Client: My target is an HPr domain-containing protein: MESAWGSTEVEWFDKFMNVGELSRMSEQTGPLRRRVTIRNRAGLHARAASLVRDTVLKHRCRVTLIKAEDPSASLNGAPRADGTSVIEMLSLGAMEGEPLIIEAEGEEAPQVLDALERLVECKFWEDDFAPESQQTFPG

The starting design is a 69-residue minibinder: SPSYSREEARRLAELVLTPRARRLLRAFVRRVREQVPRRRRRATILLFLRRYLSVSREDAEAIAAGLAQ

How does it sit?

Consultant: All the structures and outcomes here are computed predictions, and none is a measurement. The binder's second and third helices lie against a largely hydrophobic patch formed by target Trp12, Phe13, Phe16, Met17, Leu22 and Met25. Alongside, binder loops meet the target strand from Leu32 to Arg35, and the fourth helix adds a salt bridge.

Client: The first round is Y52N, in the third helix. What does that tyrosine touch, and how does the mutation fare?

Consultant: Binder Tyr52 rests against target Phe13, Met17 and Ser26. The mutation is predicted to be harmful, and no reliable pose emerges. A small, polar asparagine probably cannot cover the surface that the ring covers.

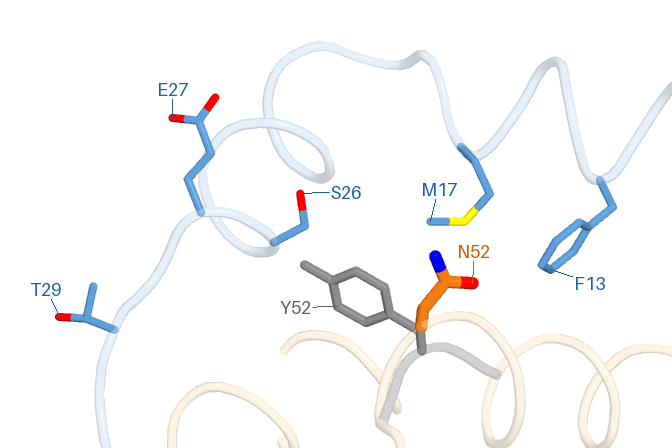
Y52N near target Phe13, Met17 and Ser26, with the old side chain gray, the new one orange and target residues blue. Dashes in these pictures mark polar contacts in a single prediction; the text counts only contacts that most of the models share.

Client: What about T44K, in the same helix?

Consultant: Binder Thr44 has no consistent target contact in the starting design. Lysine is computed to be unfavorable, leaving the binder's placement uncertain. The position lies close to the target's aromatic patch, where a long, charged side chain may not fit.

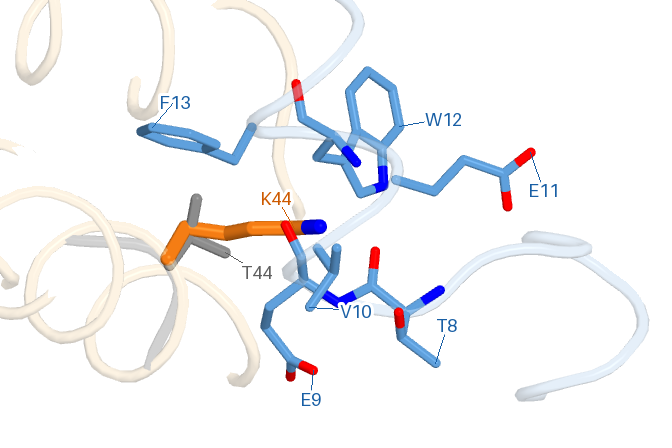
T44K laid onto the earlier pose, near target Glu9, Trp12 and Phe13.

Client: And R40F, earlier in that helix?

Consultant: Binder Arg40 forms a salt bridge with target Glu9. Replacing it is predicted to be very helpful, and this becomes the parent, the design that later mutations build on. Phe40 lies against target Trp5 and Trp12, suggesting that burying aromatic surface is worth more here than the charge pair. Elsewhere, binder Arg31 gains a salt bridge to target Glu21.

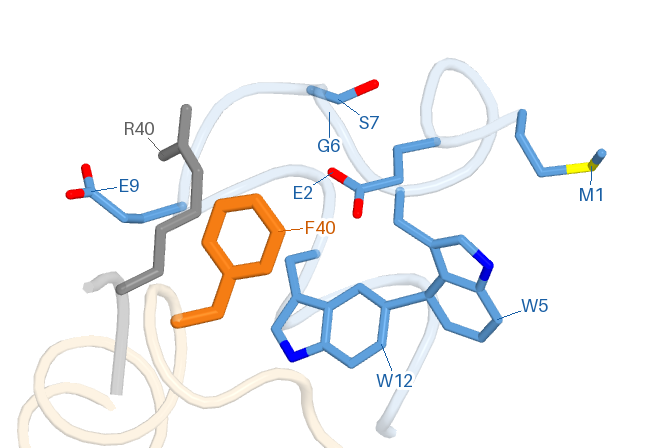
R40F beside target Trp5, Glu9 and Trp12.

Client: How does F28R do, in the second helix?

Consultant: In the parent, binder Phe28 touches target Phe16 and Met17. Arginine is computed to be strongly unfavorable, with no dependable pose. It likely forces a charge into a hydrophobic part of the interface.

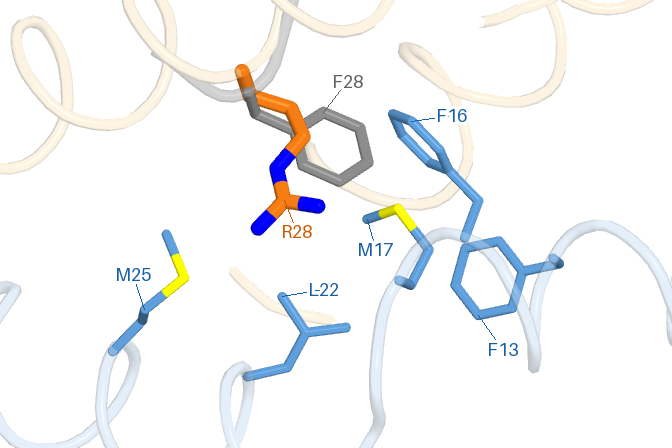
F28R among target Phe13, Phe16, Met17 and Leu22.

Client: This round pairs R31I with Y52V. What happens?

Consultant: Binder Arg31 lies against target Phe16, hydrogen-bonds to its backbone and pairs with target Glu21, while binder Tyr52 touches target Phe13 and Leu22. The pair is predicted to be harmful. Ile31 keeps the packing but loses both polar interactions, and Val52 only grazes the target. Either loss could be responsible.

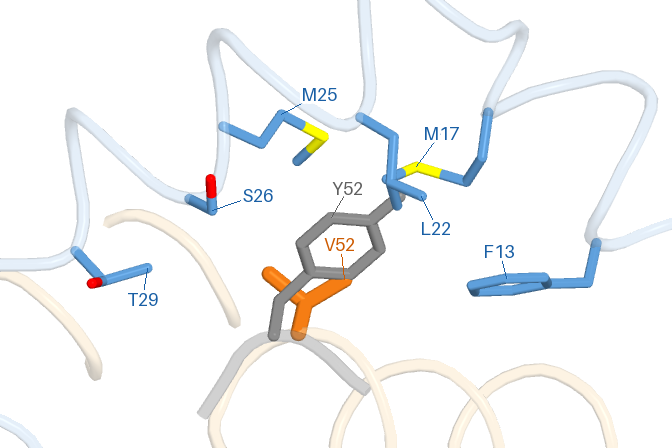
Y52V near target Phe13, Met17, Leu22 and Met25.

Client: What of R39M, early in the third helix?

Consultant: Binder Arg39 only brushes target Trp5. Methionine is predicted to be very harmful, and the binder can no longer be placed with confidence. So faint a contact does not explain the result.

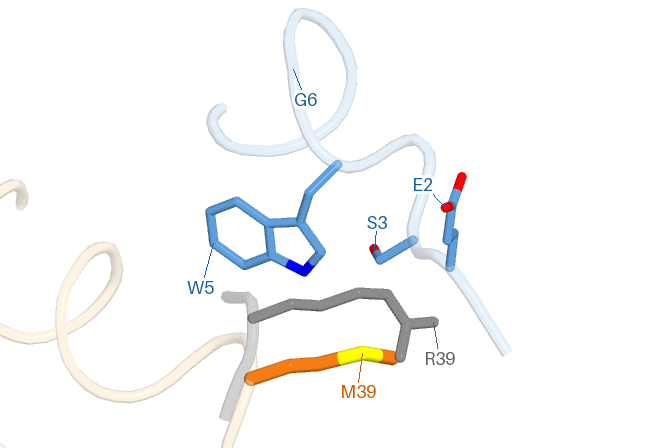
R39M near target Glu2 and Trp5.

Client: Suppose R39F comes with the loop mutations S54A and V55N?

Consultant: Besides Arg39's light contact, binder Ser54 touches target Leu32 and makes a backbone hydrogen bond to target Arg34, and binder Val55 skims target Arg33 and Arg34. The combination is computed to be highly unfavorable, without a trustworthy pose. The loop's fit against the strand may suffer, though losing Arg39 could be enough.

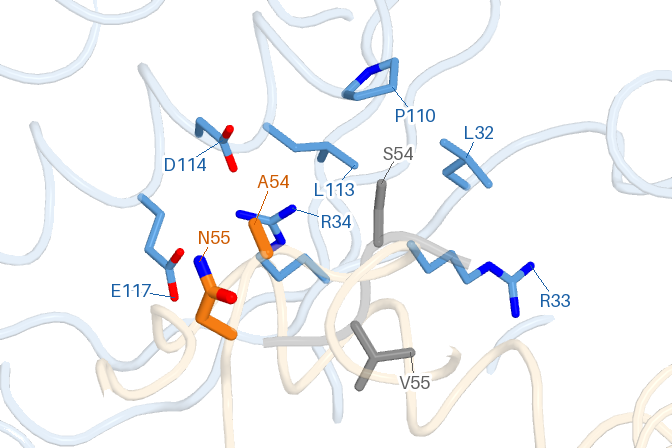
S54A and V55N laid onto the earlier pose, beside target Leu32, Arg33 and Arg34.

Client: And L17F, in the loop after the first helix?

Consultant: Binder Leu17 makes a backbone hydrogen bond to target Arg33. Phenylalanine is predicted to be very harmful. That bond survives, so the contacts offer no explanation; perhaps the ring disturbs the binder's own packing.

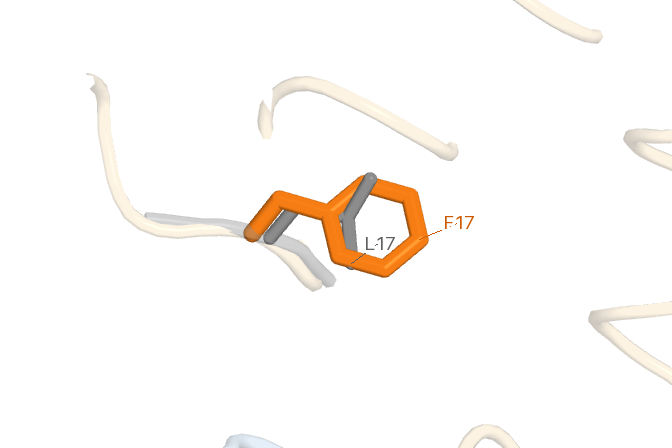
L17F, with no target residue close enough to be drawn.

Client: How about T44A with L46R, both in the third helix?

Consultant: Binder Thr44 now hydrogen-bonds to target Trp12 and touches target Phe16, while binder Leu46 has no regular partner. Together the mutations are computed to be favorable, and both enter the parent. Ala44 sits against target Trp12, and Arg46 forms a salt bridge with target Glu9, the partner that binder Arg40 once had. The gain could come from the compact alanine, the charge pair or both.

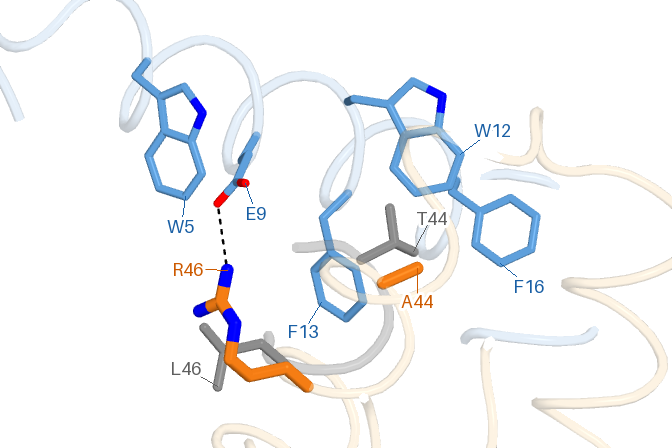
T44A and L46R near target Glu9, Trp12 and Phe16.

Client: What do R11L, R20K and L47E do together?

Consultant: Binder Arg11, in the first helix, grazes target Pro71. Binder Arg20, in the second, meets target Gln28 and Thr29, and binder Leu47, in the third, meets target Phe13. The set is predicted to be harmless but brings no gain, so the parent stays. Leu11 remains peripheral, Lys20 keeps both contacts and adds a hydrogen bond to the backbone of target Gln28, and Glu47 still touches target Phe13. Similar contacts may explain the similar result.

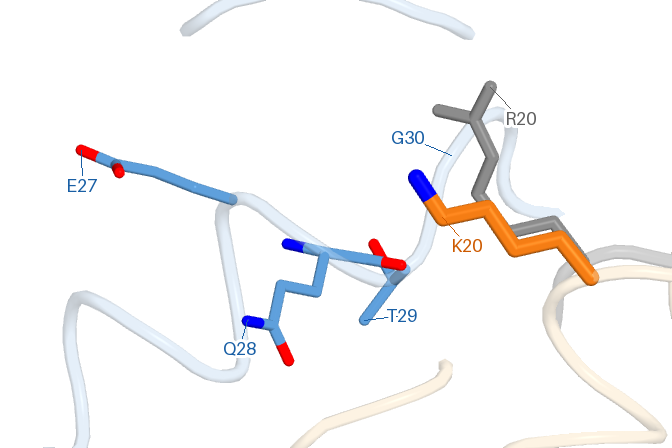
R20K beside target Gln28 and Thr29.

Client: What about D59T, in the fourth helix?

Consultant: Binder Asp59 makes the salt bridge to target Arg35. Threonine is computed to be strongly unfavorable, and no convincing pose remains. A neutral side chain cannot replace that charge pair, which may anchor this side of the binder.

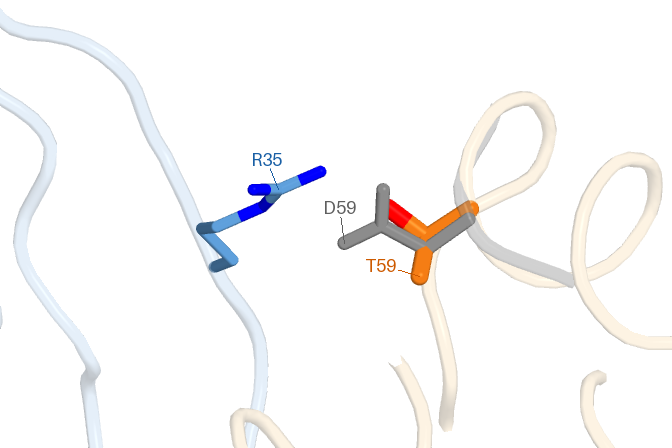
D59T laid onto the earlier pose, beside target Arg35.

Client: And F48Y with A65E?

Consultant: Binder Phe48, in the third helix, presses against target Phe13 and Met17; binder Ala65, in the fourth, has no lasting contact. The pair is predicted to be harmless, leaving things about level, and is not carried forward. Tyr48 only skims target Met17 and Met25, and Glu65 finds no partner. Nearby contacts shift both ways, which may balance out.

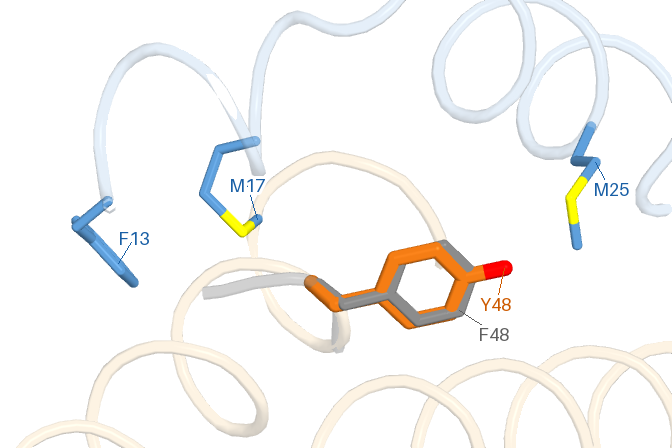
F48Y near target Phe13, Met17 and Met25.

Client: How does R20T fare alongside D59E?

Consultant: Binder Arg20 lies on target Gln28 and Thr29, and binder Asp59 pairs with target Arg35. This round is predicted to be very harmful, with the binding mode unresolved. Glutamate keeps the charge but may be too long, or threonine may be too short to reach the target loop. The two effects cannot be separated.

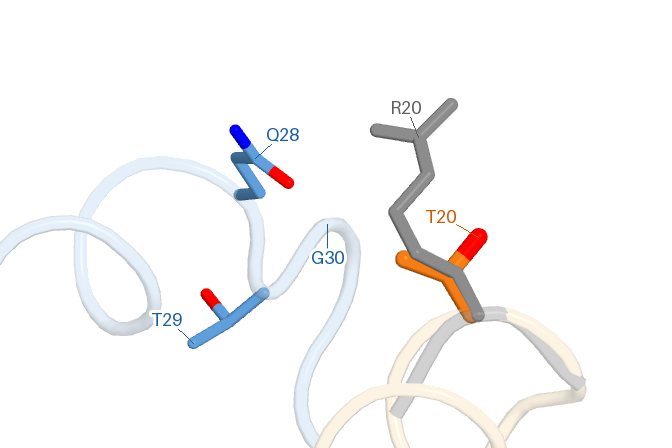
R20T laid onto the earlier pose, near target Gln28, Thr29 and Gly30.

Client: What about V16M, at the end of the first helix?

Consultant: Binder Val16 lightly touches target Arg33, Arg35 and Ile101. Methionine is computed to be highly unfavorable and yields no reliable pose. There may be too little room beside the target's strands for a longer side chain.

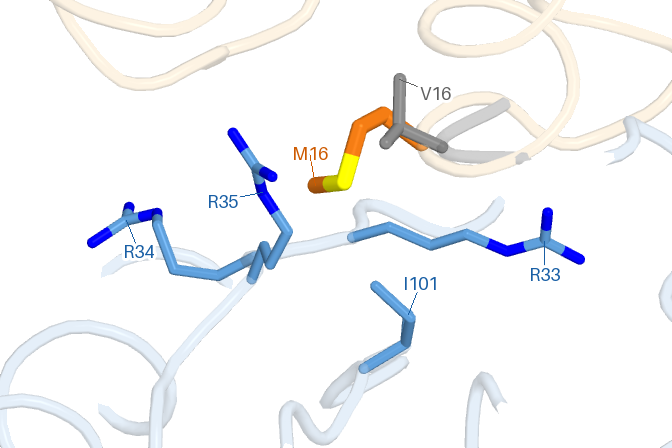
V16M near target Arg33, Arg35 and Ile101.

Client: And A65E by itself?

Consultant: Binder Ala65 makes no consistent contact with the target. The mutation is computed to be neutral, and the parent is unchanged. Glu65 makes none either, as expected for a position outside the interface.

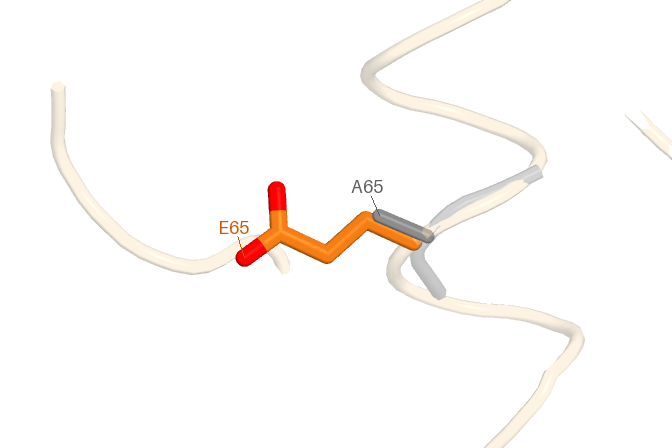
A65E, with no target residue near enough to be drawn.

Client: What happens with S3P, A27L and F48Y?

Consultant: Binder Ser3, in the opening loop, has no steady partner. Binder Ala27, in the second helix, touches target Met25, and binder Phe48 touches target Phe13 and Met17. The trio is predicted to be helpful and becomes the parent. Pro3 stays off the target, Leu27 offers target Met25 a larger hydrophobic side chain, and Tyr48 keeps both contacts while hydrogen-bonding to target Ser26. That bond may contribute, but F48Y brought no gain alongside A65E, so no single mutation can take the credit.

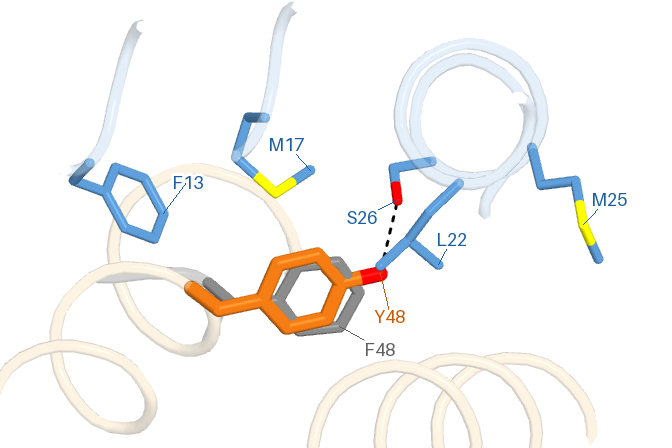
F48Y among target Phe13, Met17 and Ser26.

Client: How about V16P with R51L?

Consultant: Binder Val16 still brushes the target's strands, and binder Arg51, in the third helix, forms a salt bridge with target Asp14. The pair is computed to be strongly unfavorable, with no credible placement. Proline may distort the helix end, and leucine cannot keep the salt bridge; either might suffice.

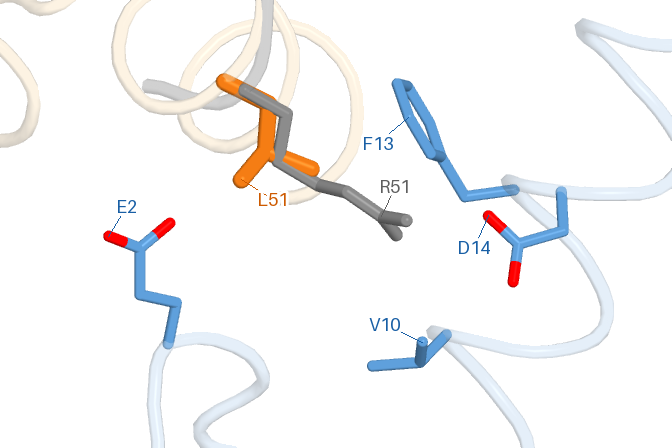
R51L laid onto the earlier pose, near target Val10, Phe13 and Asp14.

Client: And L15F, R20H and D59S together?

Consultant: Binder Leu15, in the first helix, rests on target Ile101. Binder Arg20 touches target Thr29 and hydrogen-bonds to the backbone of target Gln28, and binder Asp59 pairs with target Arg35. These mutations are predicted to be very harmful, leaving the pose in doubt. Losing the acid is a plausible cause, given D59T, though the other two may contribute.

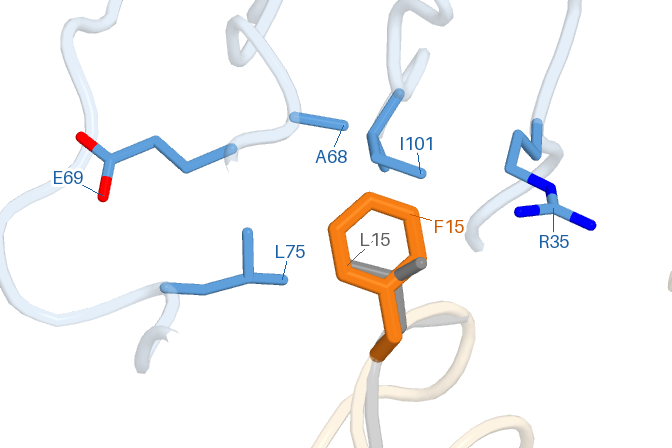
L15F laid onto the earlier pose, near target Arg35, Leu75 and Ile101.

Client: Which design comes out best overall?

Consultant: The one carrying S3P, A27L, R40F, T44A, L46R and F48Y: SPPYSREEARRLAELVLTPRARRLLRLFVRRVREQVPRRFRRAAIRLYLRRYLSVSREDAEAIAAGLAQ

It is computed to be far more favorable than the start, and its interface is predicted with confidence.

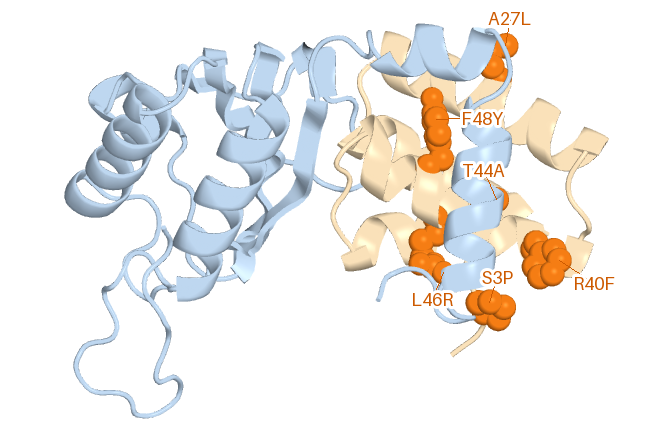
The final complex, with the target pale blue, the binder pale orange and side chains that differ from the start as orange spheres.

Client: So what does this target want from a binder?

Consultant: The predictions favor broad hydrophobic and aromatic cover of its helical patch. Binder Phe28, Tyr48 and Tyr52 gather around target Phe13 and Met17, binder Leu24 and Leu27 meet target Met25, and a small residue at binder position 44 fits against target Trp12. Binder Phe40, against target Trp5, is the one gain traced to a single mutation.

Around that core, they favor matched polar partners: binder Asp59 with target Arg35, binder Arg51 with target Asp14, and the backbone bond from binder Ser54 to target Arg34. Of these, only Asp59 is tested alone. Binder Arg46's salt bridge does not persist in the final model, so it looks less central.

They disfavor arginine at binder position 28, lysine at 44, shrinking Tyr52 and removing Asp59's charge. They also disfavor the replacements tried at binder Val16, Leu17 and Arg39, so a side chain with little target contact is not necessarily free to change.